Biochemist: The target is a bacterial YdhG-like domain-containing protein: MIDEKVDQLLQELQITNPERYELVQAARNAIYSVVPNATERVMYGGFMFSGDAQFCGVFAYREHVSVEFGRGCDLPDPRGVLEGSGKLRRHIRLVSIADITGKFLEQYVDAAYRNSKLT

The starting nanobody, numbered sequentially along its chain, is: QVQLVESGGGMVQPGGSLRLSCAASGFDFDEYLMAWVRRAPGKGPEWVSTIEHDGSETYYADSVKGRFTISRDNAKNTLYLQMNSLKPEDTALYYCARVNGLLSPESIDGLAYWGQGTQVTVSS

Computed backbone of the complex, before any changes:
């Protein structure tokens, strides 16, 4: 079931930044392909995904989309695609749809989801 | 429109305390991380502290850890910073900021919405 705020934010993005909208949709689809029963809500100005706990979010910026992991520090990064220098948080920067497979987004989402279930 | 209005600044002696407040409006306050940032004379902005949307976790710069406490009251749409054991190096213009995304900014370059700031001056 889609939250009305999720639908509203998508409609606004489609109008104001169609290229980011397409990339957000592709990122959201990739997340749902990994976690089909994820719940989604608008928080922090973007799209937050939860199983039992939040595991990632999708954020549109002017020239890219960021998939952000609240405990990204706990994710293995065998592909070297995680960005961020803070204590906990990491992200994957997407500038095109090709980056979804090229930066292995689904593998990182799966790892974040599995970590969210351990505690 | 997003509005952030800081208050509670003033002049205090070293060792003193102040409590800053930030009134937020124009957005769903309880859906965002919030931060305090300060700008000392002649210096660039410095991240001070960040708090989770529900207050469950707090984060502090090393320079203020143990002396400052961030808190929020989501029913009042208000962010707070309790500053104890103040030092002259804490003298700065203090800004309330809304954090976009999950990233905890040690760099403030990505913070989109700031208030006008409230001046804190620590001097004997």
């Amino acid at each position: 079931m889609i939250d009305e705020k999720v639908d509203q934010l998508l409609q606004e993005l489609q109008i104001t930044n169609p290229e980011r909208y397409e990339l957000v949709q592709a990122a959201r689809n990739a997340i749902y392909s990994v976690v089909p029963n994820a719940t989604e809500r608008v928080m922090y100005g973007g799209f937050m995904f939860s199983g039992d706990a939040q595991f990632c979010g999708v954020f549109a910026y002017r020239e890219h989309v960021s998939v952000e992991f609240g405990r990204g520090c706990d994710l293995p990064d065998p592909r070297g695609v995680l960005e961020g220098s803070g204590k906990l948080r990491r992200h994957i920067r997407l500038v095109s749809i090709a980056d979804i497979t090229g930066k292995f987004l689904e593998q990182y989402v799966d790892a974040a989801y599995r970590n969210s279930k351990l505690t | 429109q997003v509005q952030l209005v800081e208050s509670g600044g003033g002049m205090v002696q070293p060792g003193g305390s102040l409590r800053l407040s930030c009134a937020a409006s124009g957005f769903d306050f309880d859906e965002y991380l919030m931060a305090w940032v300060r700008r000392a004379p002649g210096k660039g902005p410095e991240w001070v502290s960040t708090i989770e949307h529900d207050g469950s976790e707090t984060y502090y710069a090393d320079s203020v850890k143990g002396r400052f406490t961030i808190s929020r009251d989501n029913a009042k749409n208000t962010l707070y910073l309790q500053m104890n054991s103040l030092k002259p190096e804490d003298t700065a213009l203090y800004y309330c900021a809304r954090v976009n995304g999950l990233l905890s900014p040690e760099s403030i370059d990505g913070l989109a919405y700031w208030g006008q700031g409230t001046q804190v001056t620590v001097s004997s």

Structural biologist: The structures and binding effects are all computed rather than measured, so they may be mistaken.

Biochemist: In the binder's CDR3, Leu102 lies against target Tyr44, Met48, Phe59, Glu68 and Arg89, and its backbone hydrogen-bonds to Glu68 and Arg89. Does p.Leu102Gly favour binding or disfavour it?

Structural biologist: Disfavours it, by prediction. No reliable bound arrangement emerges. Glycine probably leaves a hydrophobic patch uncovered and loosens the loop.

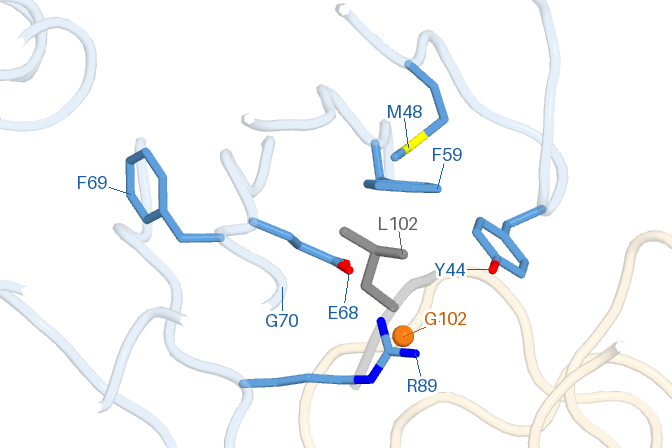
The p.Leu102Gly site, with the old side chain gray, the new residue orange and target residues, including Tyr44, Met48 and Phe59, blue. Dashes in these pictures mark polar contacts in a single prediction; the description keeps to bonds found in a majority of the models.

Biochemist: Binder Asp30, in CDR1, has no lasting target contact. Does p.Asp30Val leave binding intact?

Structural biologist: No, it is predicted to impair binding, and the nanobody's placement becomes uncertain. Direct contacts do not explain this; perhaps aspartate supports the loop's shape.

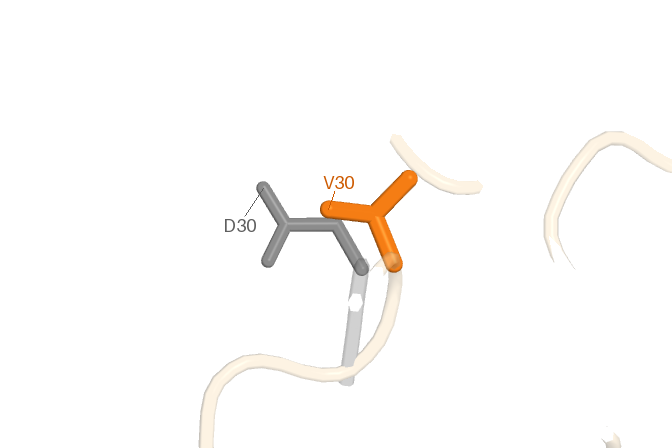
The p.Asp30Val site, with no target residue near enough to draw.

Biochemist: Binder His53, in CDR2, touches target Met43 and hydrogen-bonds to Tyr44, while binder Gly101, in CDR3, bonds backbone to backbone with that tyrosine. Does p.His53Tyr + p.Gly101Val bind less or more avidly than the current lead?

Structural biologist: Far less avidly, in the prediction, with no dependable binding geometry. Valine may distort the backbone pairing, or tyrosine may be too large, but their effects cannot be separated.

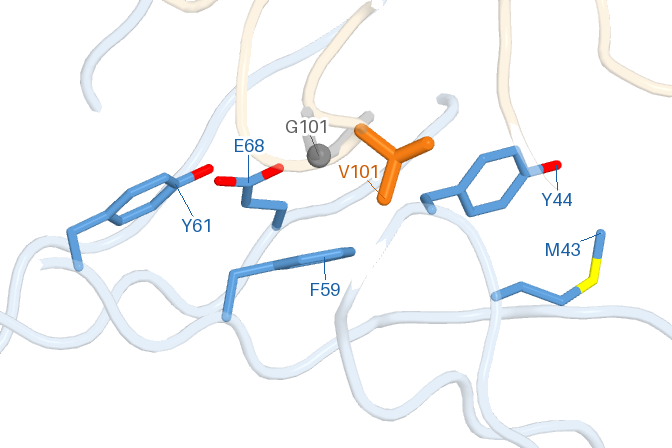
The p.Gly101Val site, superposed on the earlier design's pose, with target Met43, Tyr44 and Phe59.

Biochemist: Back at binder Leu102, beside target Tyr44, Met48 and Glu68, does p.Leu102Asp help binding or hinder it?

Structural biologist: It is expected to hinder it, and the new contacts are uncertain. A carboxylate probably suits neither the hydrophobic patch nor the nearby target Glu68.

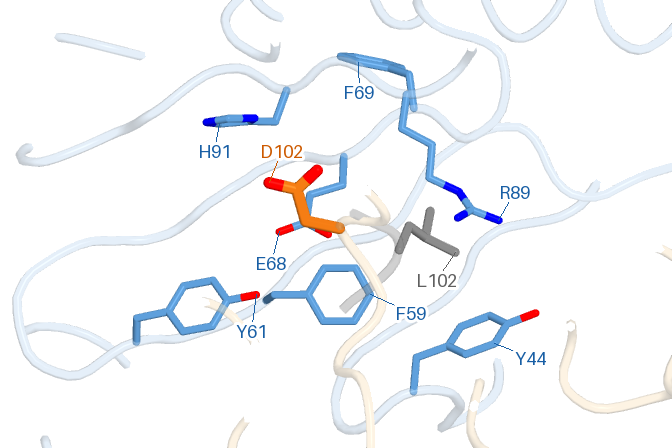
The p.Leu102Asp site, superposed on the earlier design's pose, with target Tyr44, Glu68 and Arg89.

Biochemist: Binder Leu33, in CDR1, rests against target Tyr44. Is binding preserved with p.Leu33Tyr?

Structural biologist: No, predicted binding weakens, and no convincing complex forms. The larger ring may crowd this spot.

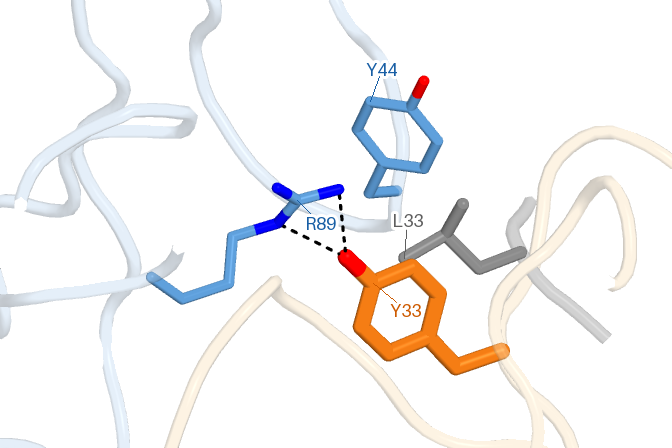
The p.Leu33Tyr site with target Tyr44 and Arg89.

Biochemist: Binder Glu31, in CDR1, forms a salt bridge with target Lys5 and pairs its backbone with that of target Tyr44. Is p.Glu31Trp a less or more avid binder than the current lead?

Structural biologist: Less avid, as modelled, with its position unresolved. Tryptophan cannot supply the negative charge, which probably matters beside that lysine.

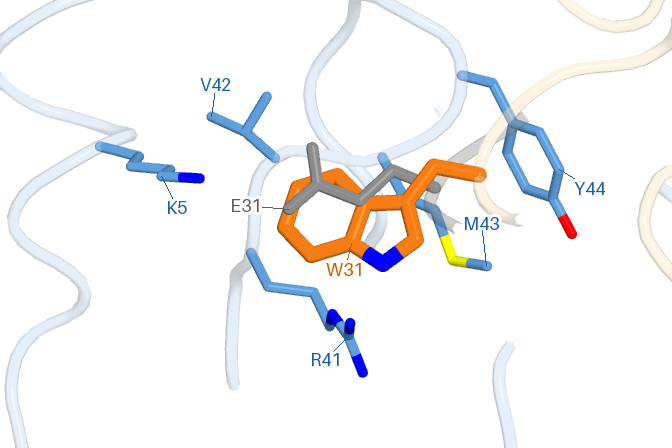
The p.Glu31Trp site with target Lys5, Met43 and Tyr44.

Biochemist: At binder Leu102, which meets target Tyr44, Met48 and Phe59, p.Leu102Val keeps a hydrophobic side chain. Does that favour binding or disfavour it?

Structural biologist: Strongly disfavours it, by prediction, leaving no trustworthy contacts to read. Hydrophobicity alone seems insufficient: valine is shorter and branches nearer the backbone.

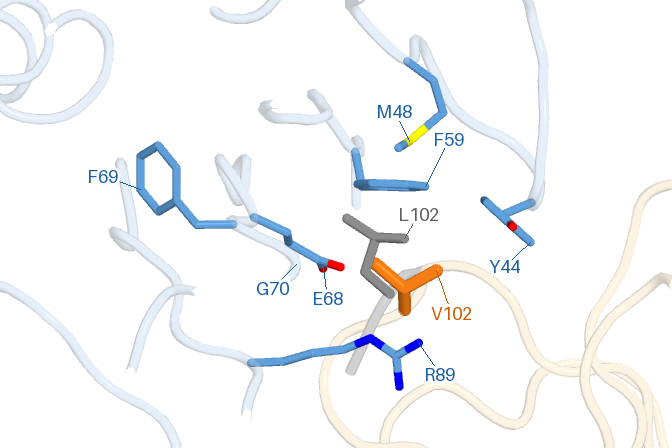
The p.Leu102Val site with target Tyr44, Met48 and Phe59.

Biochemist: Binder His53 and Leu102 both contact target Tyr44, and reach target Met43 and Met48 respectively. Does p.His53Phe + p.Leu102Tyr leave binding intact?

Structural biologist: No, computed binding is greatly impaired, with no settled placement. Phenylalanine lacks histidine's hydrogen-bonding groups and tyrosine may overfill leucine's space; either could be responsible. The starting design remains the current lead.

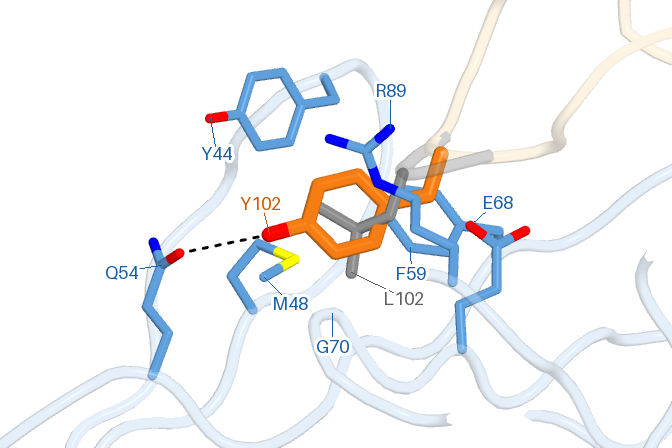
The p.Leu102Tyr site with target Tyr44, Met48 and Phe59.

Biochemist: Binder Ser104, in CDR3, only grazes target Arg89. Does p.Ser104Asp bind less or more avidly than the current lead?

Structural biologist: More avidly, by prediction, so it becomes the current lead. Aspartate sits against target Gly86 and hydrogen-bonds to its backbone, possibly steadying this edge of the interface.

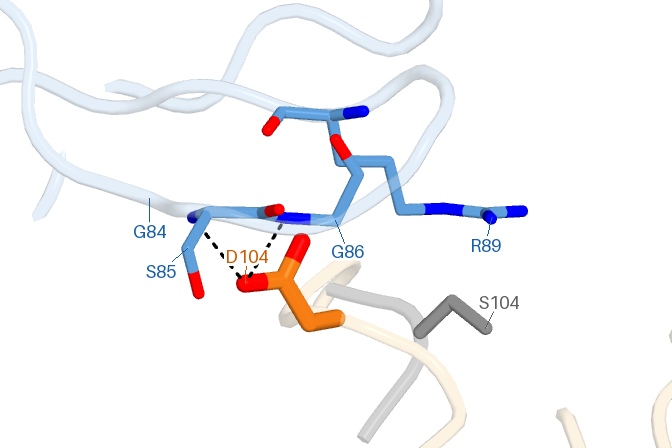
The p.Ser104Asp site with target Ser85, Gly86 and Arg89.

Biochemist: With binder Asp104 now contacting target Gly86, does p.Asp104Gly favour binding or disfavour it?

Structural biologist: Neither, it seems from the prediction, so Asp104 stays. Glycine makes no persistent contact, though binder Leu102 gains contact with target Glu68, and binder Glu106 with target Gly86. These may compensate, or aspartate's hydrogen bond may not explain its advantage over serine.

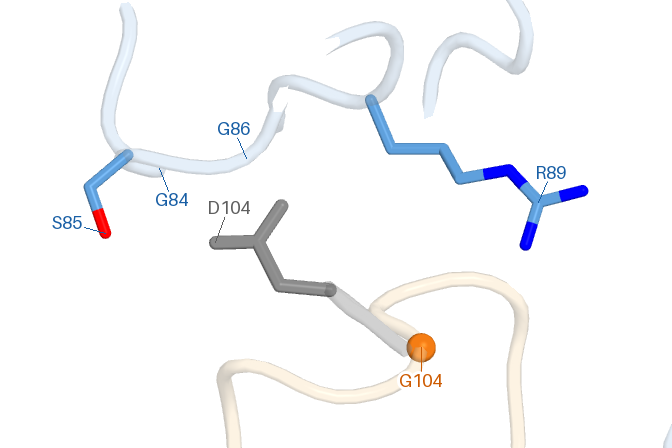
The p.Asp104Gly site with target Ser85, Gly86 and Arg89.

Biochemist: The backbone of binder Asn100, in CDR3, hydrogen-bonds to target Tyr61. Does p.Asn100His leave binding intact?

Structural biologist: Yes, and it improves predicted binding, so it is carried forward. Histidine keeps that bond, nestles against target Gly45 and Tyr61, and hydrogen-bonds to the backbone of target Ala60. Its compact polar ring probably fills this space better.

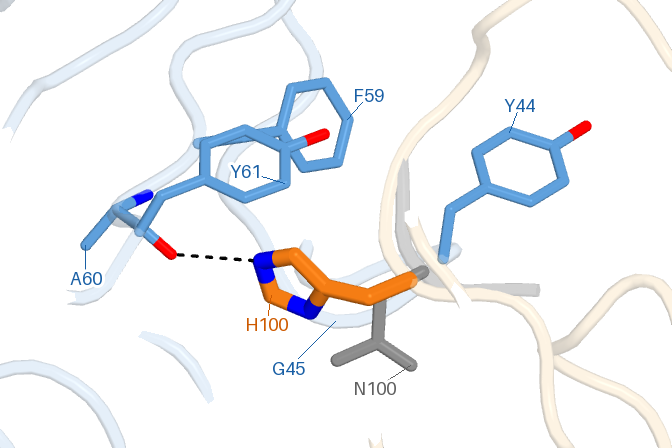
The p.Asn100His site with target Gly45, Ala60 and Tyr61.

Biochemist: Returning to binder Leu33, against target Tyr44, does p.Leu33Phe bind less or more avidly than the current lead?

Structural biologist: Less avidly, as computed. Phenylalanine touches target Tyr44 and Arg89. Binder Tyr59 gains a hydrogen bond to that arginine, but binder Leu103 loses its backbone bond to it. As with tyrosine, aromatic bulk here may disturb the fit.

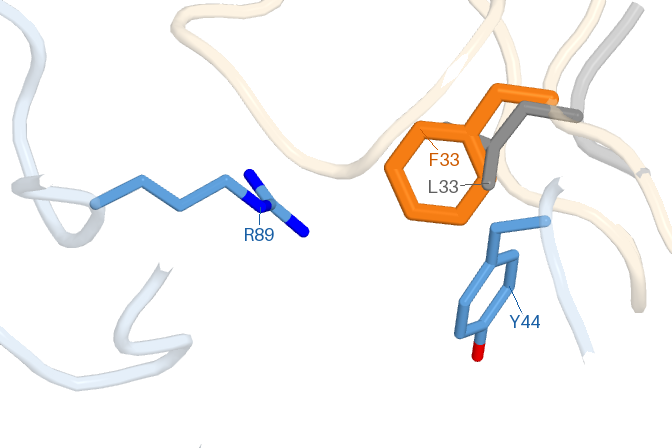
The p.Leu33Phe site with target Tyr44 and Arg89.

Biochemist: Binder Leu33 still touches target Tyr44, and binder Tyr59, in CDR2, brushes target Arg89. Does p.Leu33Glu + p.Tyr59Glu favour binding or disfavour it?

Structural biologist: Favours it, by prediction, and both substitutions join the current lead. Glu33 keeps the Tyr44 contact and forms a salt bridge with Arg89, while Glu59 has no stable partner. Binder Glu52 gains a hydrogen bond to target Tyr44, and binder Leu103 meets target Tyr61. Charge complementarity is a plausible reason, but neither substitution can be credited alone.

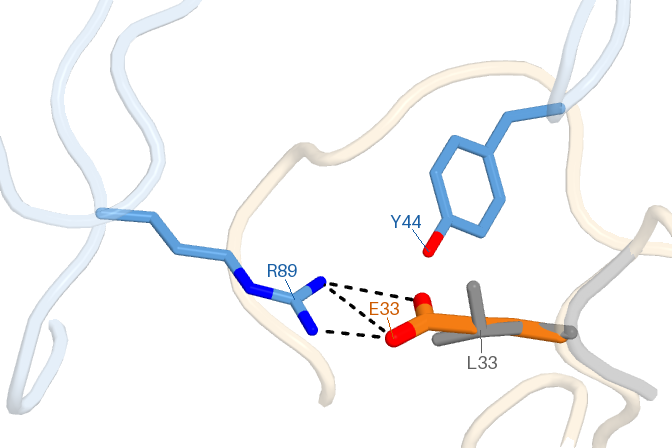
The p.Leu33Glu site with target Tyr44 and Arg89.

Biochemist: Binder Val99, in CDR3, has only glancing contact with target Tyr44. Is binding preserved with p.Val99Arg?

Structural biologist: Yes, and modelled binding improves, so it is kept. The contacts do not explain why: Arg99 approaches the similarly charged target Arg89, and binder Leu102 no longer rests against that residue.

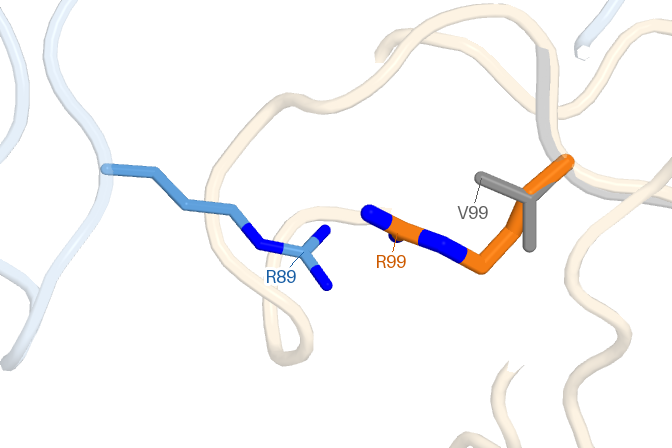
The p.Val99Arg site with target Arg89.

Biochemist: Binder His100 engages target Gly45, Ala60 and Tyr61. Does p.His100Arg bind less or more avidly than the current lead?

Structural biologist: Less avidly, by prediction, so histidine stays. Arginine still bonds to the Ala60 backbone and touches Tyr61, but loses the Gly45 contact and its backbone bond to Tyr61. Binder Leu102 regains target Arg89, while binder Leu103 leaves target Tyr61. A long, flexible side chain probably fits less snugly than the ring.

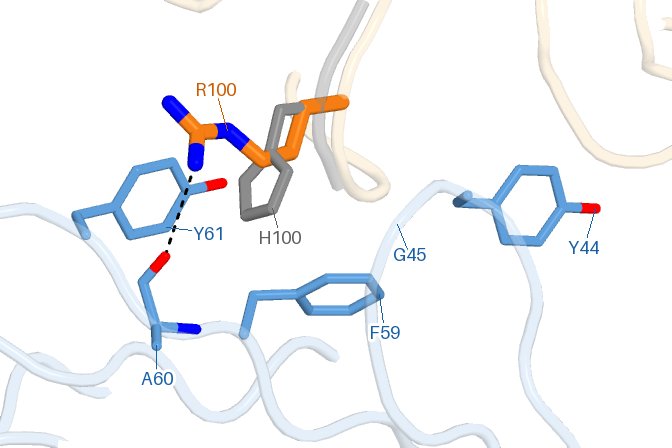
The p.His100Arg site with target Gly45, Ala60 and Tyr61.

Biochemist: Which variant ranks best overall?

Structural biologist: The one carrying p.Leu33Glu + p.Tyr59Glu + p.Val99Arg + p.Asn100His + p.Ser104Asp. It is predicted to bind far better than the start, with a confidently modelled interface. Its sequence is: QVQLVESGGGMVQPGGSLRLSCAASGFDFDEYEMAWVRRAPGKGPEWVSTIEHDGSETEYADSVKGRFTISRDNAKNTLYLQMNSLKPEDTALYYCARRHGLLDPESIDGLAYWGQGTQVTVSS

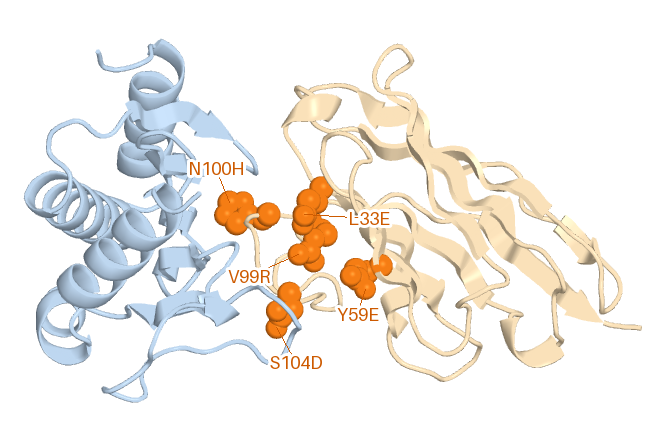
The whole final complex, with the target pale blue, the binder pale orange and side chains differing from the start as orange spheres.

Biochemist: What does this target want from a binder?

Structural biologist: The predictions favour surrounding target Tyr44, with backbone hydrogen bonds from binder Glu31 and Gly101 and contacts from binder Tyr32, Glu33, Glu52, His53 and Leu102. They also favour acidic partners for the target's positive charges: binder Asp28 and Glu31 for Lys5, and binder Glu33, introduced together with Glu59, for Arg89.

In the binder's CDR3, they prefer leucine at 102, histidine at 100 and, for unclear reasons, arginine at 99, with Leu103 lying against target Tyr61, Glu68 and His91. Position 104 accepts aspartate or glycine. They argue against aromatic bulk at binder position 33, valine at 30, tryptophan at 31, arginine at 100, replacing Leu102, and enlarging His53 and Gly101 together.